Interviewer: The target is a bacterial HIT domain-containing protein: MRYPCTFCQIVSGETKAEIVYEDDEVLVFRNRLDWVPVMLLVIPKQHVTQEELWRDMGRVGEIAVRMGQEHCPKGFRLVSNFGLEALQSQEHGHVHVLGGAFLGEYA

The starting antibody Fv, numbered sequentially along each chain, is: VH: QVQLVQSGAEVKKPGSSVKVSCKASGGTFDRGSIHWVRQAPGQGLEWIGRIYPDDGYTNYNQKFKGRATITADKSTSTAYMELSSLRSEDTAVYYCARLQIRKGFVFVYWGQGTLVTVSS VL: QIQLTQSPSSLSASVGDRVTITCSASSSVNNIYWYQQKPGKAPKAWIYYTSKLQSGVPSRFSGSGSGTDYTLTISSLQPEDFATYYCQQAYLRTYTFGGGTKVEIK

Predicted complex (target, then binder):
């Protein structure tokens, strides 16, 4: 039995998102959060876990860096959240691209 | 709408190389990938590799590592697959193929196929 | 690399029969894709996302499965369904095909 996935629904077009980039394997769309000017989500179109994605980033890694370079020329941060205390909300593997402002230091 | 037209059949000797072309029309050449799949006579399908013409990103089936080279020319919307050090077991029909972007990873668009015969 | 084993490798059936073809993966995959191929022709996309029919595919075809075990079913075999059927997976940038199932009319 297959479990529904919000990111898979965005990939199929069943759920709307503001798409920034798309190819055969990768989808990039804007995050609804806006605490920095650039907040993008870079996802594989294939449903994989965060752990599976990070074991073999493939084209997702290439596109995440490219999105950071194109949208955040003064610098960007790539973030993936793993587990409850990191506020992982989606099982589908993903990378956040953050930038467009000074991001500061970690805690 | 998307059409893939391949170069003609070839007869090659063992140890030589072959380069098959695939000209694409319709659709977006730059944002999709072009794949190569072969089928030996009476046999199943075997994926060789793919290229994204946009930035030249490639992946190959491990079986063909070192022998297959996939390239693309954006100005002519043409992809190429070169196979070197040919053997008789490389005799096959070689297809180029493309995915349909919203249907997962299914090859919807296929070229007509190019027969490569390797014989002494 | 994930291997796909199709069963049976060939079958003979009569018009009107229910036909089931299985595709087993060596490890879990997200989806299986199916192709129909007739002699001398390129394969045709038939089923995508495990269960969705490609445009023009008759409703007597269906696909199902999850994890490692997938099926293609023809509810009432027709003469034009004589062909070889291939399953395919694309997990983690590797594309592999099953060995094929040749469907012949008895």

Designer: All structures and changes in binding here are predictions, not measurements.

Interviewer: What's the binding verdict on light-chain R93S?

Designer: Indifferent: no real change is predicted, so the incumbent stays. In CDR-L3, arginine forms a salt bridge with target D56 and touches G58. Serine instead hydrogen-bonds to target E25, apparently an even trade.

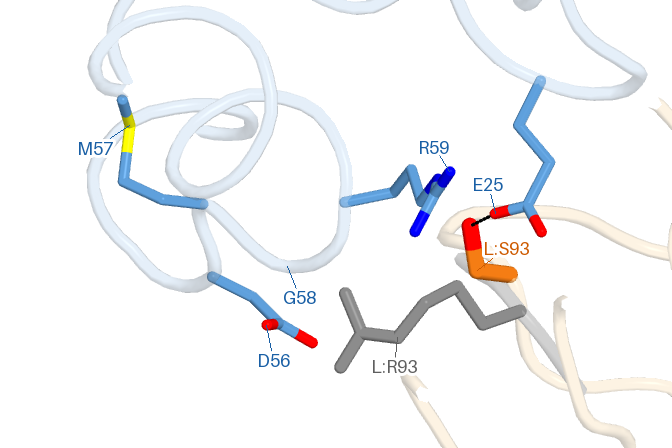
Light-chain R93S near target E25 and D56, with the old side chain gray, the new orange and target residues blue. The close-ups each come from a single predicted structure, whose polar contacts are dashed; the text follows the consensus of the predictions, so the two can differ.

Interviewer: Would heavy-chain R31E tighten or loosen the grip?

Designer: Loosen it, by prediction. This CDR-H1 position loses its contact with target Y21, and an acid probably suits the nearby acidic stretch poorly.

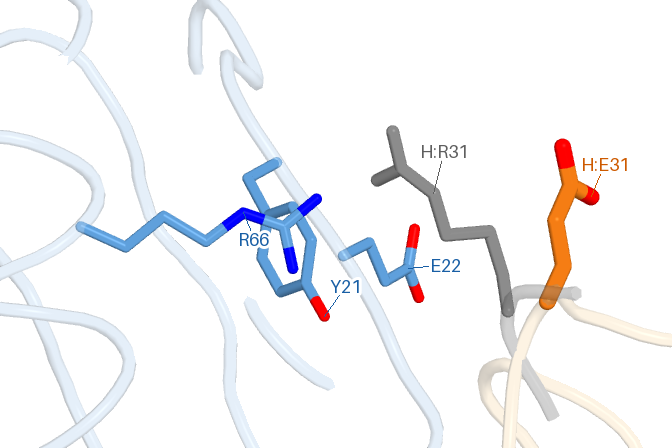
Heavy-chain R31E near target Y21 and E22.

Interviewer: Is light-chain Y91H a better binder than the incumbent?

Designer: No, it's predicted to be poorer. The CDR-L3 tyrosine lies against target Q46 and V48 and hydrogen-bonds to E52. Histidine manages only a hydrogen bond to Q46.

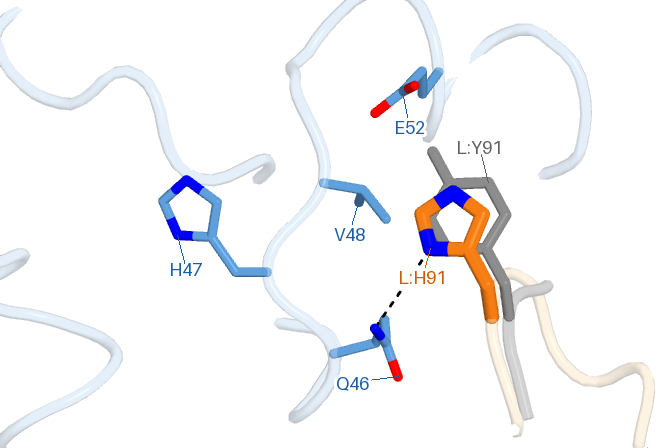
Light-chain Y91H near target Q46, V48 and E52.

Interviewer: What's the verdict on heavy-chain V106I + light-chain L92G?

Designer: Very unfavorable: much weaker predicted binding. V106 has no steady target contact, while L92's backbone hydrogen-bonds to target Q46. Glycine might make CDR-L3 too flexible, but this design has no reliable pose to inspect.

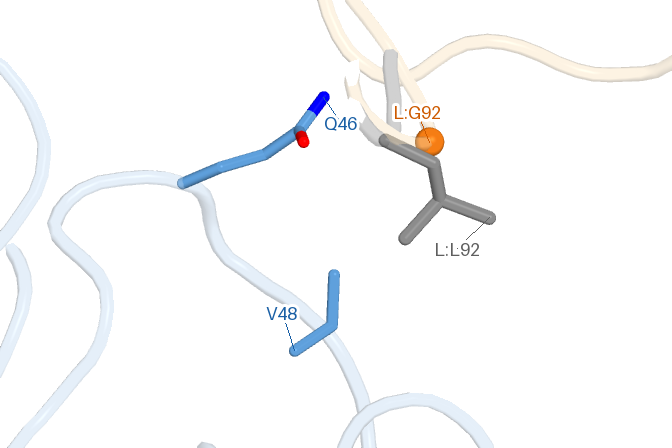
Light-chain L92G, overlaid on the earlier design's pose, near target Q46 and V48.

Interviewer: Would heavy-chain F105N + light-chain A90L tighten or loosen the hold?

Designer: Loosen it greatly, as modelled, leaving the pose uncertain. F105 in CDR-H3 rests against target E25, K45 and Q46, while A90 only grazes Q46. Losing the ring or crowding that spot could be responsible.

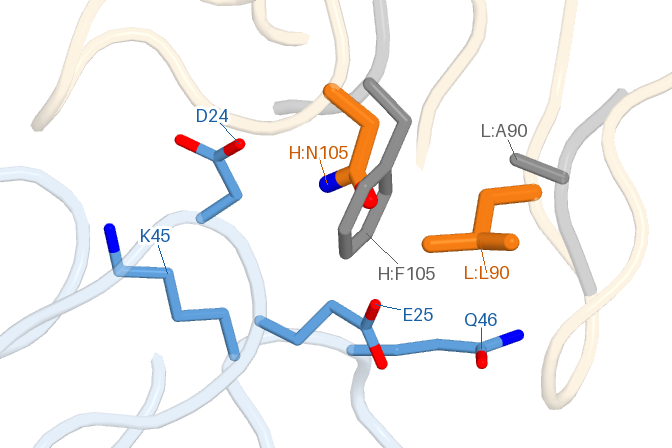
Heavy-chain F105N + light-chain A90L near target E25, K45 and Q46.

Interviewer: Does heavy-chain I101E + light-chain N31S beat the incumbent?

Designer: No, it's a poorer binder in the prediction. I101 sits against target E22 and D23, and glutamate there probably repels E22. Light-chain position 31 makes no steady contact either way.

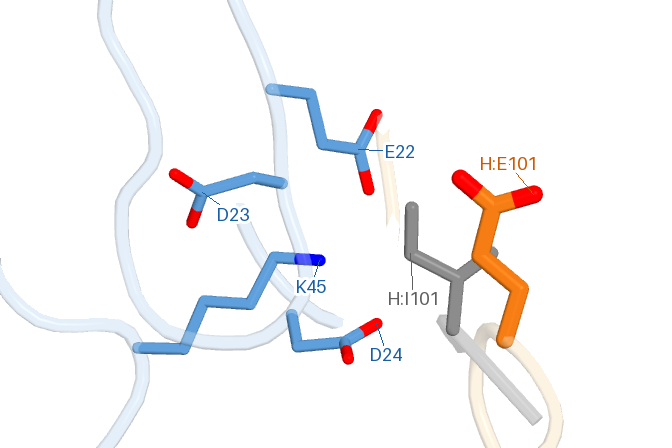
Heavy-chain I101E near target E22 and D23.

Interviewer: What's the verdict on heavy-chain R50K + L99V?

Designer: Unfavorable: weaker computed binding. Lysine keeps the salt bridge to target E25 and valine still touches target D24, so the contacts don't explain the loss.

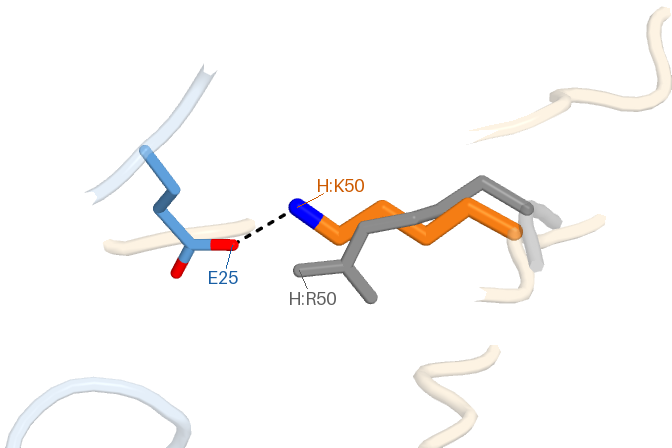
Heavy-chain R50K near target E25.

Interviewer: Would heavy-chain R31K + light-chain Y91K tighten or loosen the grip?

Designer: It's expected to loosen sharply. K31 loses the contact with target Y21. K91 keeps target Q46 and forms a salt bridge with E52, but gives up V48. Neither mutation can be blamed alone.

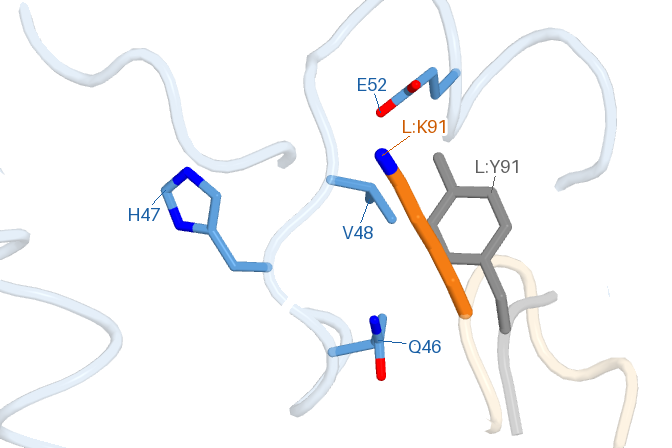
Light-chain Y91K near target Q46, V48 and E52.

Interviewer: Is light-chain Y91G better than the incumbent?

Designer: Yes, it's the better predicted binder and becomes the incumbent. Glycine gives up the tyrosine's contacts and merely brushes target Q46. However, light-chain A90 gains a backbone hydrogen bond to Q46, and light-chain L92 settles against target V48 and D56. Removing the side chain seems to let its neighbors fit closer.

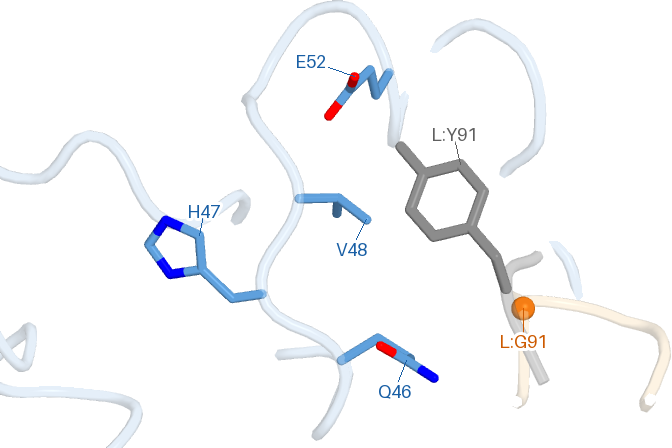
Light-chain Y91G near target Q46, V48 and E52.

Interviewer: What's the verdict on heavy-chain Y57K + L99Q?

Designer: Strongly unfavorable: far weaker modelled binding. Y57 in CDR-H2 lies along target R59 and hydrogen-bonds to its backbone. Lysine does neither, perhaps being repelled by that arginine. Q99 still touches target D24, but heavy-chain Y52 loses its packing against target D23 and D24.

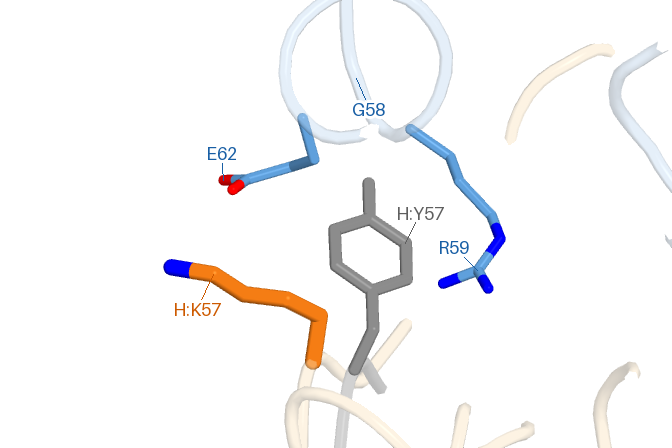
Heavy-chain Y57K near target G58, R59 and E62.

Interviewer: Would heavy-chain Y52K + D54N tighten or loosen the hold?

Designer: Loosen it greatly, by prediction, with no dependable pose. The pair removes a CDR-H2 ring contacting target D23, D24, E25 and R59, along with the charge that pairs with target R66. Either loss could matter.

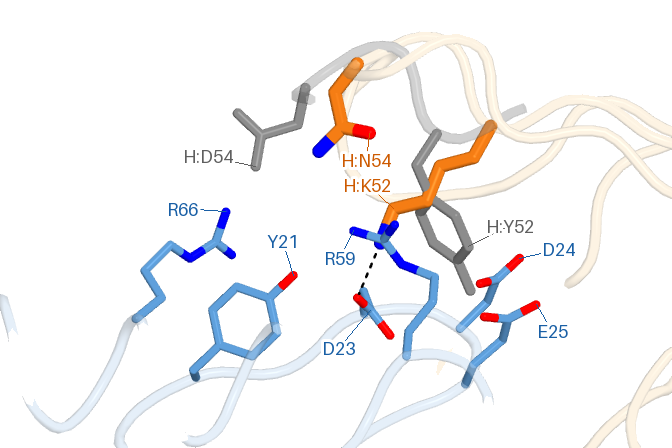
Heavy-chain Y52K + D54N near target E25, R59 and R66.

Interviewer: Is heavy-chain D55S + light-chain Q54L a better binder?

Designer: Yes, as computed, and both mutations carry forward. D55 pairs with target R59 and R66 but sits near E62, another acid. Serine hydrogen-bonds to E62, plausibly easing repulsion, while heavy-chain D54 picks up a salt bridge to R59. Light-chain position 54 has no steady contact before or after, though a contribution can't be excluded.

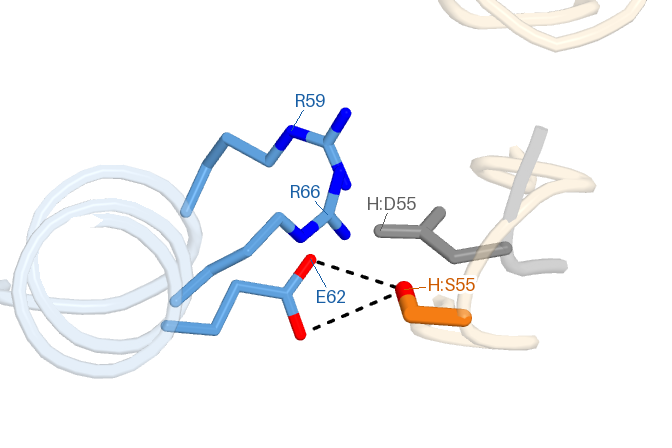
Heavy-chain D55S near target R59, E62 and R66.

Interviewer: What's the verdict on heavy-chain Y57A + light-chain A90Y?

Designer: Unfavorable: weaker predicted binding. Alanine abandons the tyrosine's packing against target G58, R59 and E62. Y90 adds packing and a hydrogen bond to target E25, which apparently don't compensate.

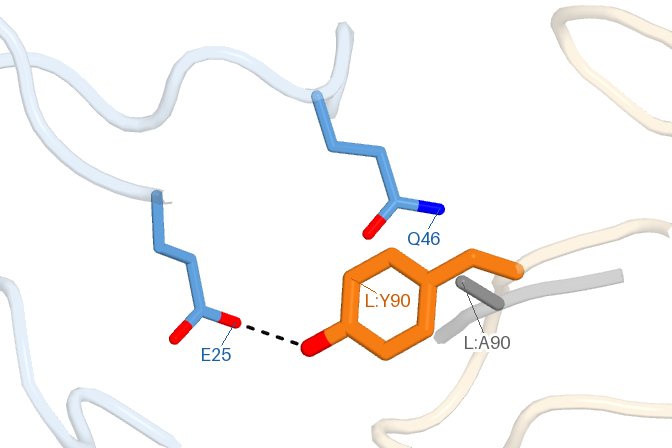
Light-chain A90Y near target E25 and Q46.

Interviewer: Would heavy-chain Q100K + light-chain R93S tighten or loosen the grip?

Designer: Tighten it, as modelled, making this the incumbent. Serine replaces the salt bridge to target D56 with a hydrogen bond. Neither Q100 nor K100 makes steady contact, so the contacts leave the gain unexplained. R93S alone is neutral in the starting design, so lysine's long-range attraction to target acids, or the altered CDR-L3, may matter.

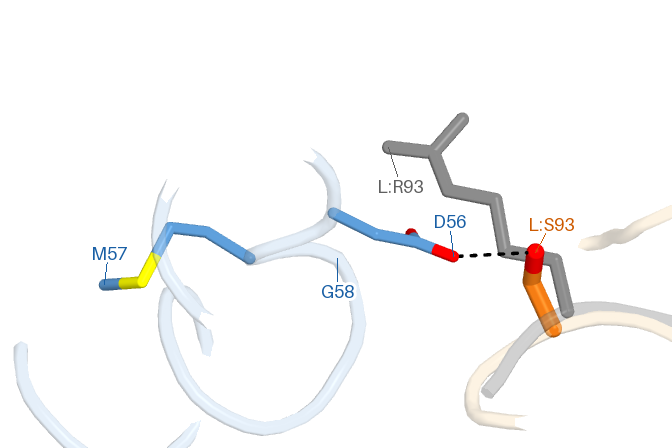
Light-chain R93S near target D56 and G58.

Interviewer: Does heavy-chain F105R + light-chain L92M beat the incumbent?

Designer: No, it's expected to bind less well. Arginine gains a salt bridge to target E25 and a hydrogen bond to Q46, but loses the ring's packing against K45 and Q46. Methionine trades target Q46 for P44. Covering Q46 may be worth more than the added polar bonds.

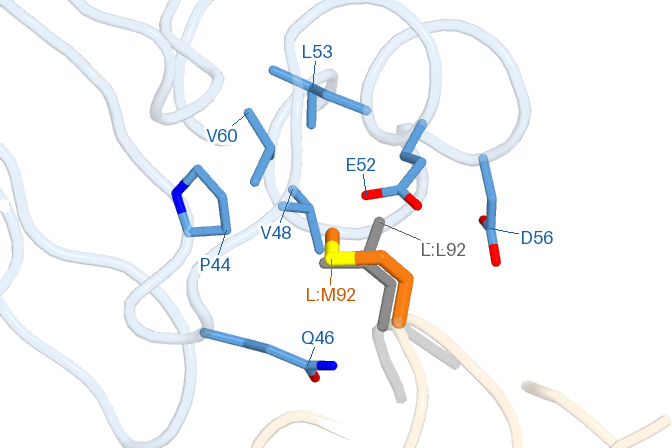
Light-chain L92M near target P44, Q46, V48 and D56.

Interviewer: What's the verdict on heavy-chain Y52E + S55L?

Designer: Very unfavorable: much weaker computed binding. The glutamate pairs with target R59 but loses the tyrosine's hydrogen bonds to D24 and E25, acids that probably repel it. Leucine touches target E62 without serine's hydrogen bond.

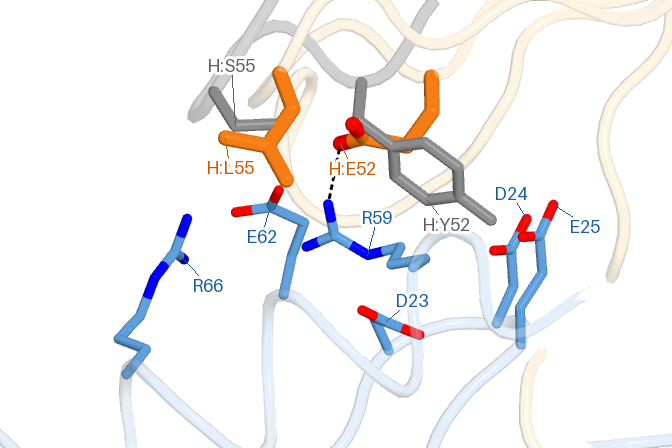
Heavy-chain Y52E + S55L near target D24, E25, R59 and E62.

Interviewer: Would heavy-chain Y52D + light-chain G91N tighten or loosen the hold?

Designer: Loosen it severely, by prediction. Y52 hydrogen-bonds to target D24 and E25, and G91's backbone to target Q46. Aspartate may repel those acids and asparagine may crowd CDR-L3, but there is no trustworthy pose to confirm either.

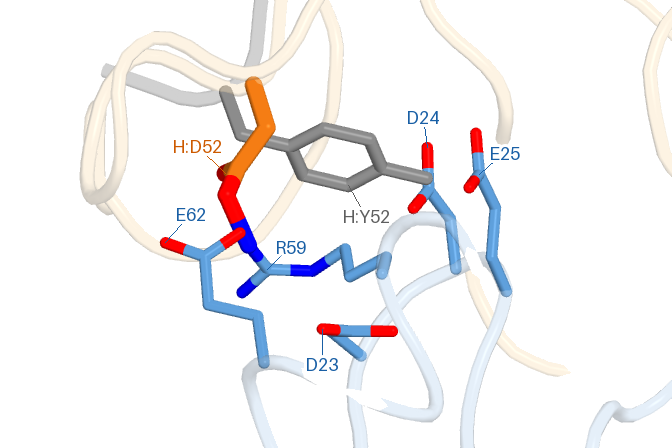
Heavy-chain Y52D near target D24, E25 and R59.

Interviewer: Which design is best overall?

Designer: The one carrying heavy-chain D55S + Q100K and light-chain Q54L + Y91G + R93S. It has a confidently modelled interface and is predicted to bind far better than the start: VH: QVQLVQSGAEVKKPGSSVKVSCKASGGTFDRGSIHWVRQAPGQGLEWIGRIYPDSGYTNYNQKFKGRATITADKSTSTAYMELSSLRSEDTAVYYCARLKIRKGFVFVYWGQGTLVTVSS VL: QIQLTQSPSSLSASVGDRVTITCSASSSVNNIYWYQQKPGKAPKAWIYYTSKLLSGVPSRFSGSGSGTDYTLTISSLQPEDFATYYCQQAGLSTYTFGGGTKVEIK

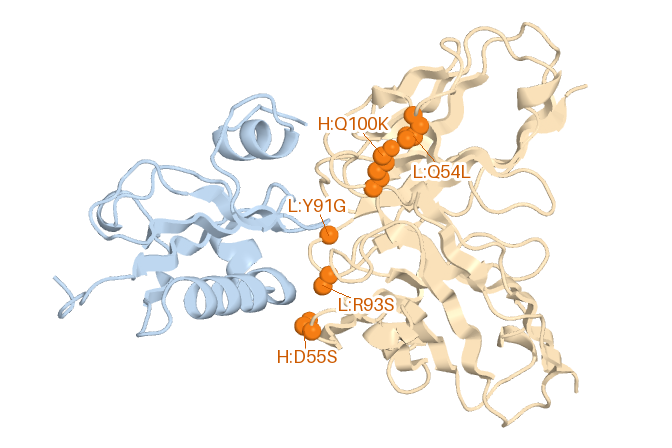
The final complex, with the target pale blue, the binder pale orange and side chains that differ from the start as orange spheres.

Interviewer: What does this target want from a binder?

Designer: Around the target's acidic stretch from E22 to E25, the predictions favor hydrogen-bond donors and positive charges, namely heavy-chain S33, Y52, R50 and R102, with nonpolar packing from L99, I101 and F105. The target helix bearing R59, E62 and R66 has mixed charge and suits heavy-chain aromatic Y57, acidic D54 and small, neutral S55. Near target Q46, they favor light-chain G91, with backbone hydrogen bonds and L92 packing alongside.

They disfavor acids at heavy-chain positions 31, 52 and 101, and replacing the rings at 52, 57 and 105, although all of that except position 31 rests on paired mutations. A new salt bridge alone is no assurance of better predicted binding.